The target is LINE-1 type transposase domain-containing 1 from Muraenolepis orangiensis, possibly a single domain of it: MGPLSATDIISDPHGRDHVDDIENRSRRSNLRIVNIPEGSENGKDPVKFIAELLVECVGPDVFTEPPELERAHRSLATKPKDGKPARPFVVRFLRFQQREAALRWSRNHEVKFQGSPLRFYPDLSSALARKRAEYNGVKQALYKKGVRFRLMHPARLVVTFEAQTFTFDSPEEAQEFYKRRVAKE

The starting binder is a nanobody, numbered sequentially along its chain: QVQLQESGGGLVQAGGSLKLSCTASGLLSNLFYAGWFRQIARKKREFVASISLNGARKNYLDSVKGRFIISRDDAKNTLYLQMNSLKPEDTAVYYCAADDGYPDGDNWEDAEYWGQGTQVTVSS

All structures and binding effects here are predictions from modelled interfaces, not measurements.

## Mutant 1: Phe32Tyr, Asp100Asn and Gly101Arg

The starting nanobody is the first baseline. Its Phe32, in CDR1, lies against the target's Lys139, Gln140, Tyr143 and Phe149. In CDR3, Asp100 holds target Lys139 by a salt bridge and a backbone hydrogen bond, while Gly101 grazes Phe149.

Together the substitutions are predicted to hurt binding. No reliable pose emerges. Removing an acid and adding an arginine near Lys139 may be unfavorable, but the three effects cannot be separated.

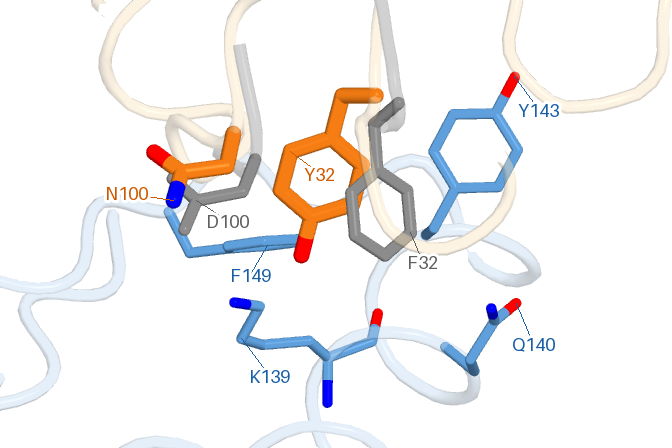
Phe32Tyr and Asp100Asn are overlaid on the baseline pose near Lys139, Gln140, Tyr143 and Phe149, with old side chains gray, new ones orange and target residues blue. Each close-up shows one of several predicted models, with close polar atoms joined by dashes; the description keeps to bonds found in a majority of the models.

## Mutant 2: Leu53Trp

The binder's Leu53, in CDR2, rests on target Tyr143 and hydrogen-bonds to it through its backbone.

Predicted binding is weaker than the baseline's. The mutant's placement is uncertain, so the larger indole may be hard to accommodate with the surrounding loops as they stand.

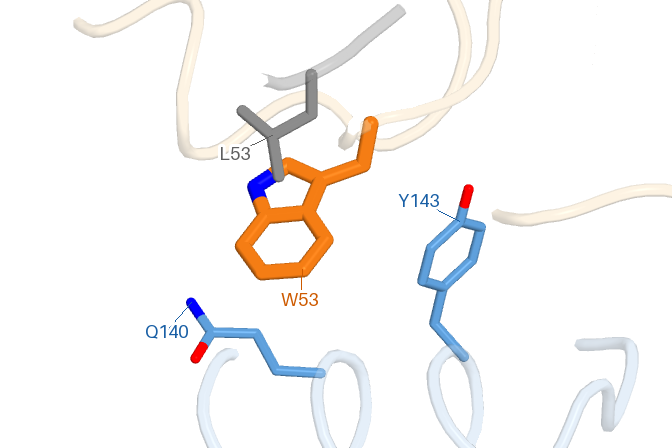
Leu53Trp is shown with target Gln140 and Tyr143.

## Mutant 3: Ser29Arg and Asp104Asn

Ser29 in CDR1 only brushes the target's Gln140, and Asp104 in CDR3 only brushes its Arg148.

With this pair, the binder is expected to underperform the baseline. There is no dependable pose to inspect. Both changes make the binder more positive, which may suit this basic surface poorly.

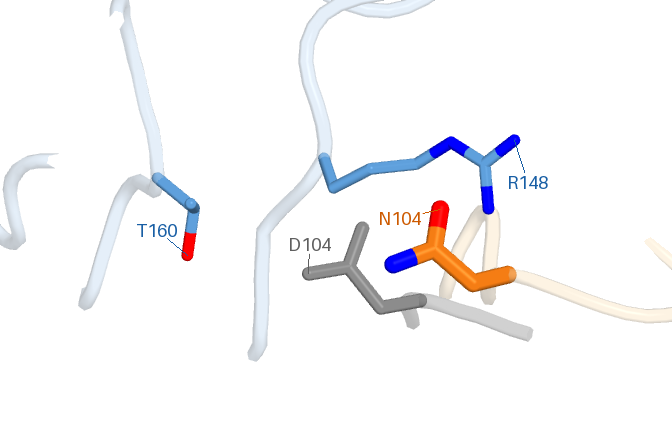
Asp104Asn is overlaid on the baseline pose beside target Arg148 and Thr160.

## Mutant 4: Phe32Leu

Here only the binder's Phe32 changes, replacing the ring that meets target Lys139, Gln140, Tyr143 and Phe149.

The substitution seems to hurt predicted binding, and the complex is not modelled with confidence. Leucine keeps the hydrophobic character, so the site probably also needs the size or flat shape of the ring.

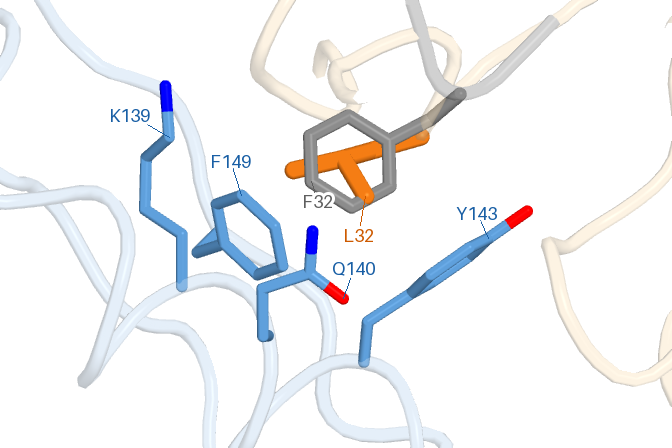
Phe32Leu is shown with target Lys139, Gln140, Tyr143 and Phe149.

## Mutant 5: Asn30His, Tyr102Leu and Ala111Asp

Tyr102 in CDR3 packs against target Tyr143 and the stretch from Gly146 to Phe149, and its backbone pairs with that of Phe149. The binder's Asn30 skims target Asn136 and Gln140, and its Ala111 has no steady partner.

This mutant's computed binding falls below the baseline's. Its pose is unresolved. Loss of the well-embedded ring is a plausible cause, though it is not tested alone here.

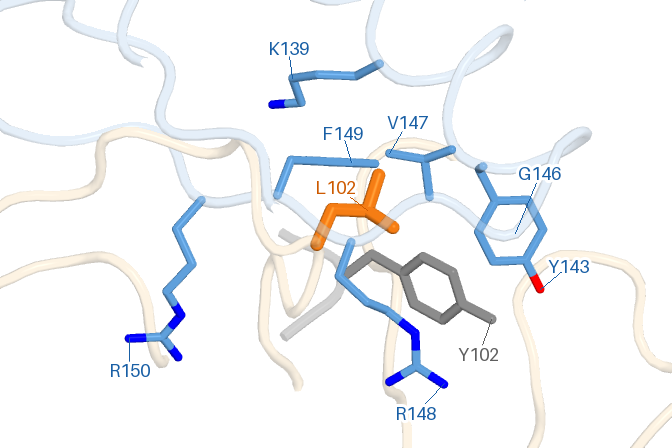
Tyr102Leu is overlaid on the baseline pose near target Tyr143 and Gly146 through Arg150.

## Mutant 6: Leu53Met and Asp100Leu

The binder's Leu53 sits on target Tyr143, and its Asp100 pairs with target Lys139.

Carrying both substitutions, the binder is predicted to trail the baseline. No trustworthy arrangement is found. Leucine at 100 cannot form a salt bridge, a likely cost, although the methionine may contribute.

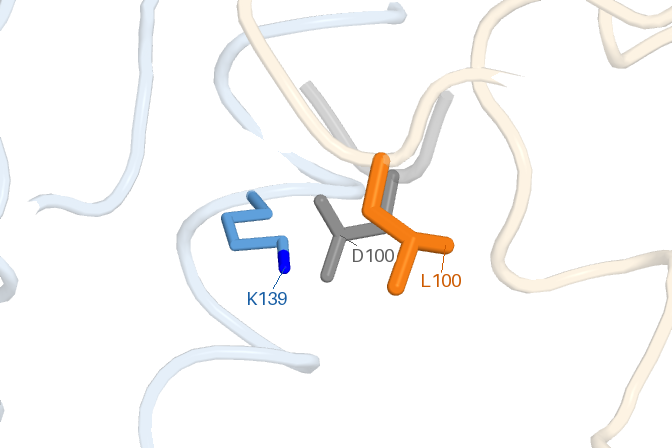
Asp100Leu is overlaid on the baseline pose beside target Lys139.

## Mutant 7: Tyr102His

This substitution alters only the CDR3 ring that lies against target Tyr143 and Gly146 through Phe149.

It is predicted to weaken binding, and it leaves the pose in doubt. Histidine is aromatic but smaller and more polar, so it probably supplies too little nonpolar surface.

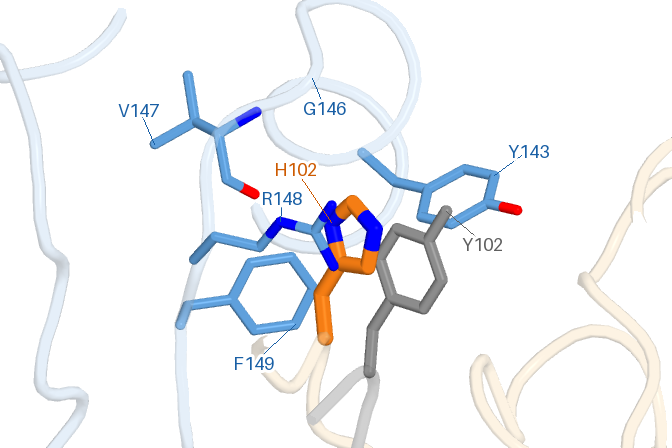
Tyr102His is shown with target Tyr143 and Gly146 through Phe149.

## Mutant 8: Asp100Glu

The binder's Asp100, the salt-bridge partner of target Lys139, gains one methylene and keeps its charge.

Modelled binding is stronger than the baseline's. Glu100 retains the backbone hydrogen bond to Lys139, moves its salt bridge to target Arg132 and packs against Leu151. The extra reach probably allows a better charge pairing, even though binder Tyr102 loses contact with target Gly146 and Val147. This mutant becomes the baseline.

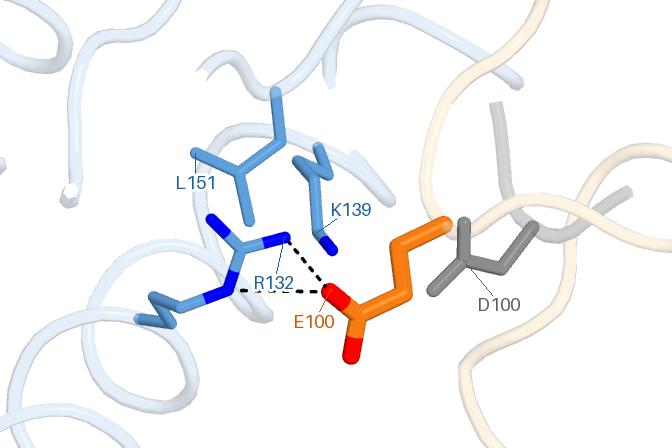
Asp100Glu is shown with target Arg132, Lys139 and Leu151.

## Mutant 9: Phe32Asn, Leu53Ile and Ala56Gly

All three binder residues border target Tyr143. Phe32 packs there and on Lys139, Gln140 and Phe149, Leu53 adds packing and a backbone hydrogen bond, and Ala56 makes glancing contact.

With these substitutions, the binder is expected to fall far short of the baseline. No credible pose is obtained. Stripping nonpolar surface from around Tyr143 is a likely reason, with no single change shown to be responsible.

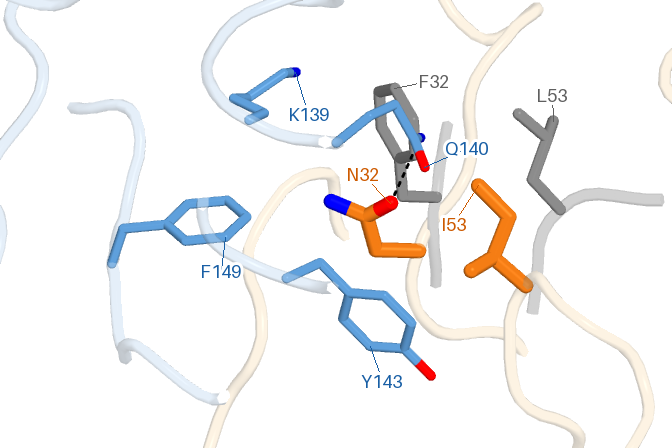
Phe32Asn and Leu53Ile are shown with target Lys139, Gln140, Tyr143 and Phe149.

## Mutant 10: Tyr102Pro

In the current baseline, binder Tyr102 contacts target Tyr143, Arg148 and Phe149 and keeps its backbone pairing with Phe149.

Proline is predicted to hurt binding severely, and the binder has no settled placement. Besides removing the aromatic ring, proline lacks an amide hydrogen and restricts the backbone, which may disrupt that pairing.

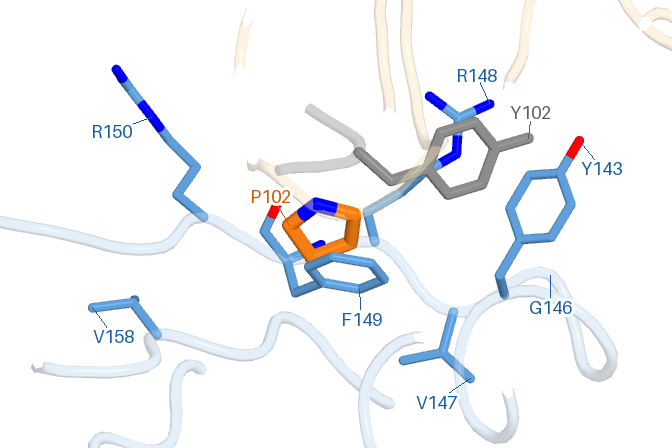
Tyr102Pro is overlaid on the baseline pose near target Tyr143, Gly146 through Arg150, and Val158.

## Mutant 11: Phe32Lys, Leu53Arg and Pro103Asp

The binder's Phe32 and Leu53 both cover target Tyr143, while the backbone of its Pro103 hydrogen-bonds to target Arg148.

Predicted binding is far weaker than the baseline's. The pose is indeterminate. Two positive charges replace hydrophobic groups near the target's Lys139, plausibly spoiling both packing and electrostatics, and the aspartate's share is unknown.

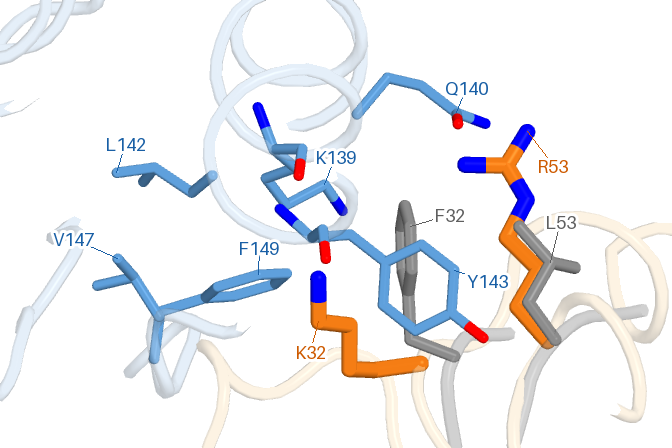
Phe32Lys and Leu53Arg are overlaid on the baseline pose near target Lys139, Gln140, Tyr143 and Phe149.

## Mutant 12: Tyr33Ile, Tyr102Asn and Trp108Pro

Neither Tyr33 nor Trp108 of the binder touches the target consistently, whereas Tyr102 lies on target Tyr143, Arg148 and Phe149.

This combination is expected to underperform the baseline by a wide margin. No convincing complex is modelled. A small polar residue at 102 probably sacrifices packing, and the other two changes could disturb loop shape.

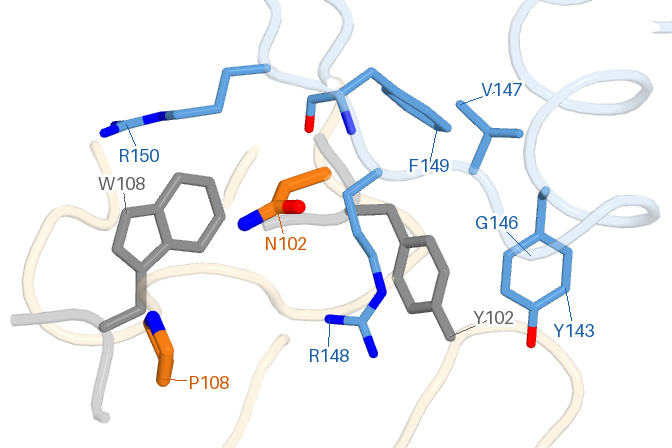
Tyr102Asn and Trp108Pro are overlaid on the baseline pose, with target Tyr143 and Gly146 through Arg150 drawn.

## Mutant 13: Ser52Gly, Tyr102Phe and Pro103Ile

Ser52 in CDR2 packs against target Tyr143 and hydrogen-bonds to it. In CDR3, Tyr102 meets target Tyr143, Arg148 and Phe149, and Pro103 bonds to Arg148 through its backbone.

The set is predicted to help binding. Phe102 keeps the tyrosine's contacts and regains target Gly146 and Val147, while Ile103 keeps the backbone bond and packs on Arg150. Gly52 scarcely reaches Tyr143, but binder Arg57 now packs there and bonds to its backbone, no longer sitting near the like-charged Arg148. Binder Tyr113 gains target Tyr121, and Glu100 loses Leu151.

Better nonpolar fit and less repulsion may explain the gain, which no one substitution can claim. All three enter the baseline.

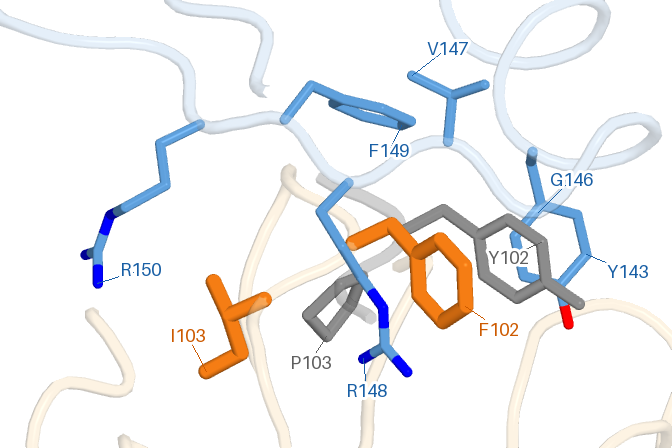
Tyr102Phe and Pro103Ile are shown with target Tyr143 and Gly146 through Arg150.

## Mutant 14: Leu53Trp

This substitution returns in a changed binder, where Leu53 still packs on target Tyr143 and makes its backbone hydrogen bond.

Computed binding is on par with the baseline's. Trp53 keeps both interactions and also reaches target Gln140 and Lys144. Intervening changes, perhaps the neighboring Gly52, may make room for it, but wider contact brings no clear benefit. Leu53 stays.

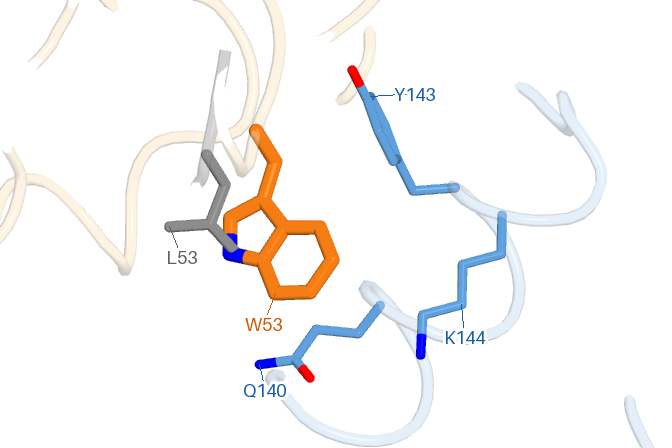
Leu53Trp is shown with target Gln140, Tyr143 and Lys144.

## Mutant 15: Phe102Val

The binder's Phe102 spans target Tyr143 and Gly146 through Phe149.

With valine, the binder is predicted to lag behind the baseline. Val102 preserves the backbone pairing and contacts with Tyr143, Arg148 and Phe149, but misses Gly146 and Val147. Like the earlier small replacements, it probably underfills the site.

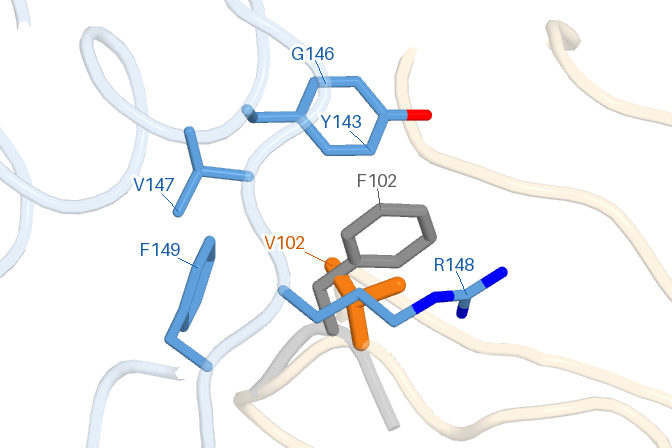
Phe102Val is shown with target Tyr143 and Gly146 through Phe149.

## Mutant 16: Glu112Thr

Glu112, late in CDR3, forms a salt bridge with target Arg132 in the baseline.

The substitution seems to hurt predicted binding. Thr112 only grazes target Pro122 and Arg150. Short and neutral, it cannot replace the ion pair, which probably accounts for the loss.

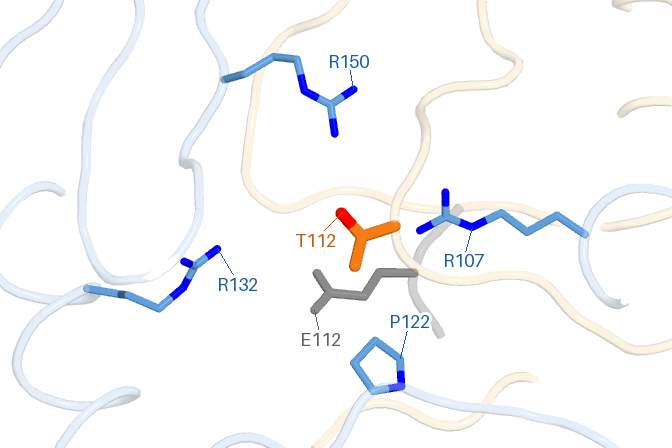
Glu112Thr is shown with target Arg107, Pro122, Arg132 and Arg150.

## Mutant 17: Ala56Trp and Asp106Lys

Ala56 in CDR2 lightly touches target Tyr143, and Asp106 in CDR3 has no lasting target contact.

The pair's predicted binding exceeds the baseline's. Trp56 packs against target Tyr143 and Lys144, while Lys106 remains without a partner. Binder Glu112 also gains a salt bridge to target Arg107 and packing on Tyr121. The indole's added coverage is a plausible reason, although an indirect effect of the lysine cannot be excluded. Both join the baseline.

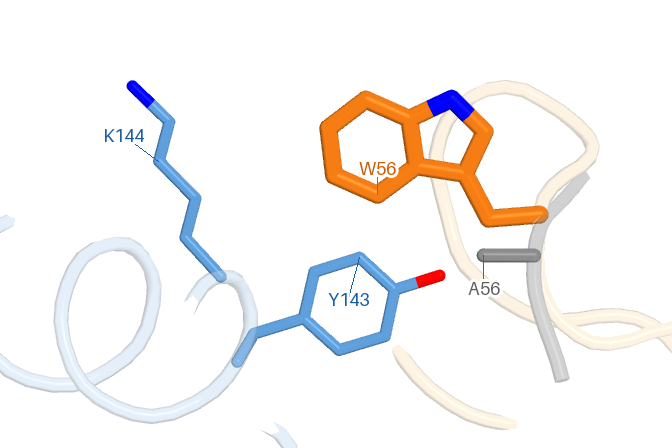
Ala56Trp is shown with target Tyr143 and Lys144.

## Mutant 18: Ala34Met

The binder's Ala34, in CDR1, makes no steady contact with the target.

With methionine here, the binder is expected to outbind the baseline. Met34 has no steady target contact either, so direct interactions do not explain the result. Binder Leu28 now packs on target Ala129 and makes a backbone hydrogen bond to Asn136, suggesting that the methionine reshapes CDR1 from within. The substitution is kept.

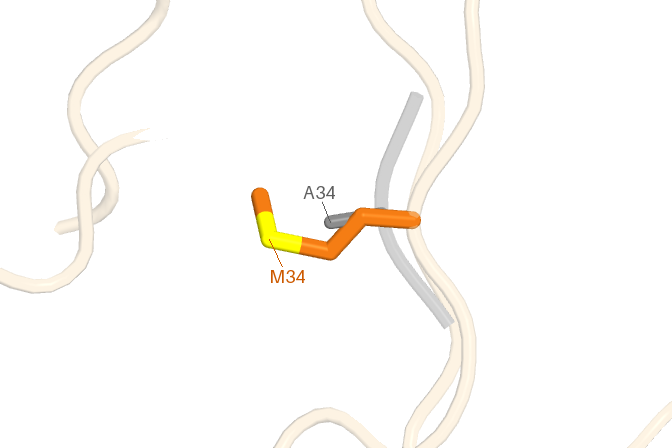
Ala34Met is shown with no target residue close enough to be drawn.

## What the predictions favor

The best design is mutant 18, which carries Ala34Met, Ser52Gly, Ala56Trp, Asp100Glu, Tyr102Phe, Pro103Ile and Asp106Lys. Its interface is confidently modelled, and its predicted binding is far stronger than the starting nanobody's.

Its sequence is: QVQLQESGGGLVQAGGSLKLSCTASGLLSNLFYMGWFRQIARKKREFVASIGLNGWRKNYLDSVKGRFIISRDDAKNTLYLQMNSLKPEDTAVYYCAADEGFIDGKNWEDAEYWGQGTQVTVSS

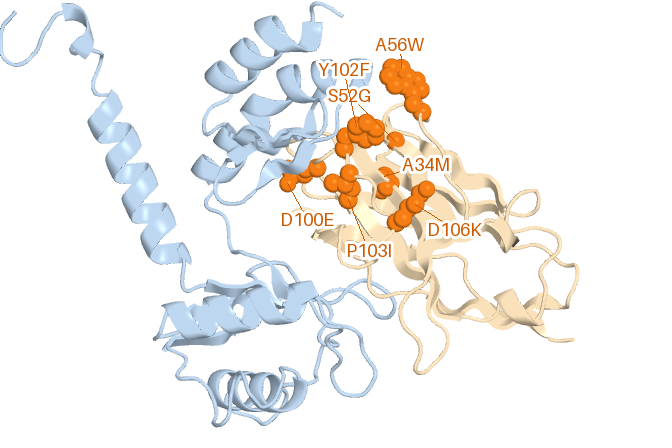
The final complex has the target in pale blue, the binder in pale orange and side chains that differ from the start as orange spheres.

The predictions favor nonpolar coverage of the target's Tyr143 and Phe149. That means phenylalanine at binder position 32 and a large aromatic ring at 102, with a backbone free to pair with Phe149. Leucine suffices at 53. Trp56 and Ile103 extend the packing, though each is tested only alongside other changes, and Met34 appears to support the interface indirectly.

Around this core, the target's arginines favor acidic partners. Binder Glu100 reaches Arg132 and Glu112 reaches Arg107, while Asp99 and Asp104 pair with Arg150 and Arg148.

The predictions argue against shrinking the rings at 32 and 102, placing proline at 102 or removing the acid at 112. Less directly, they also disfavor neutralizing position 100 and putting positive charges at 32 and 53, in the patch that covers target Tyr143.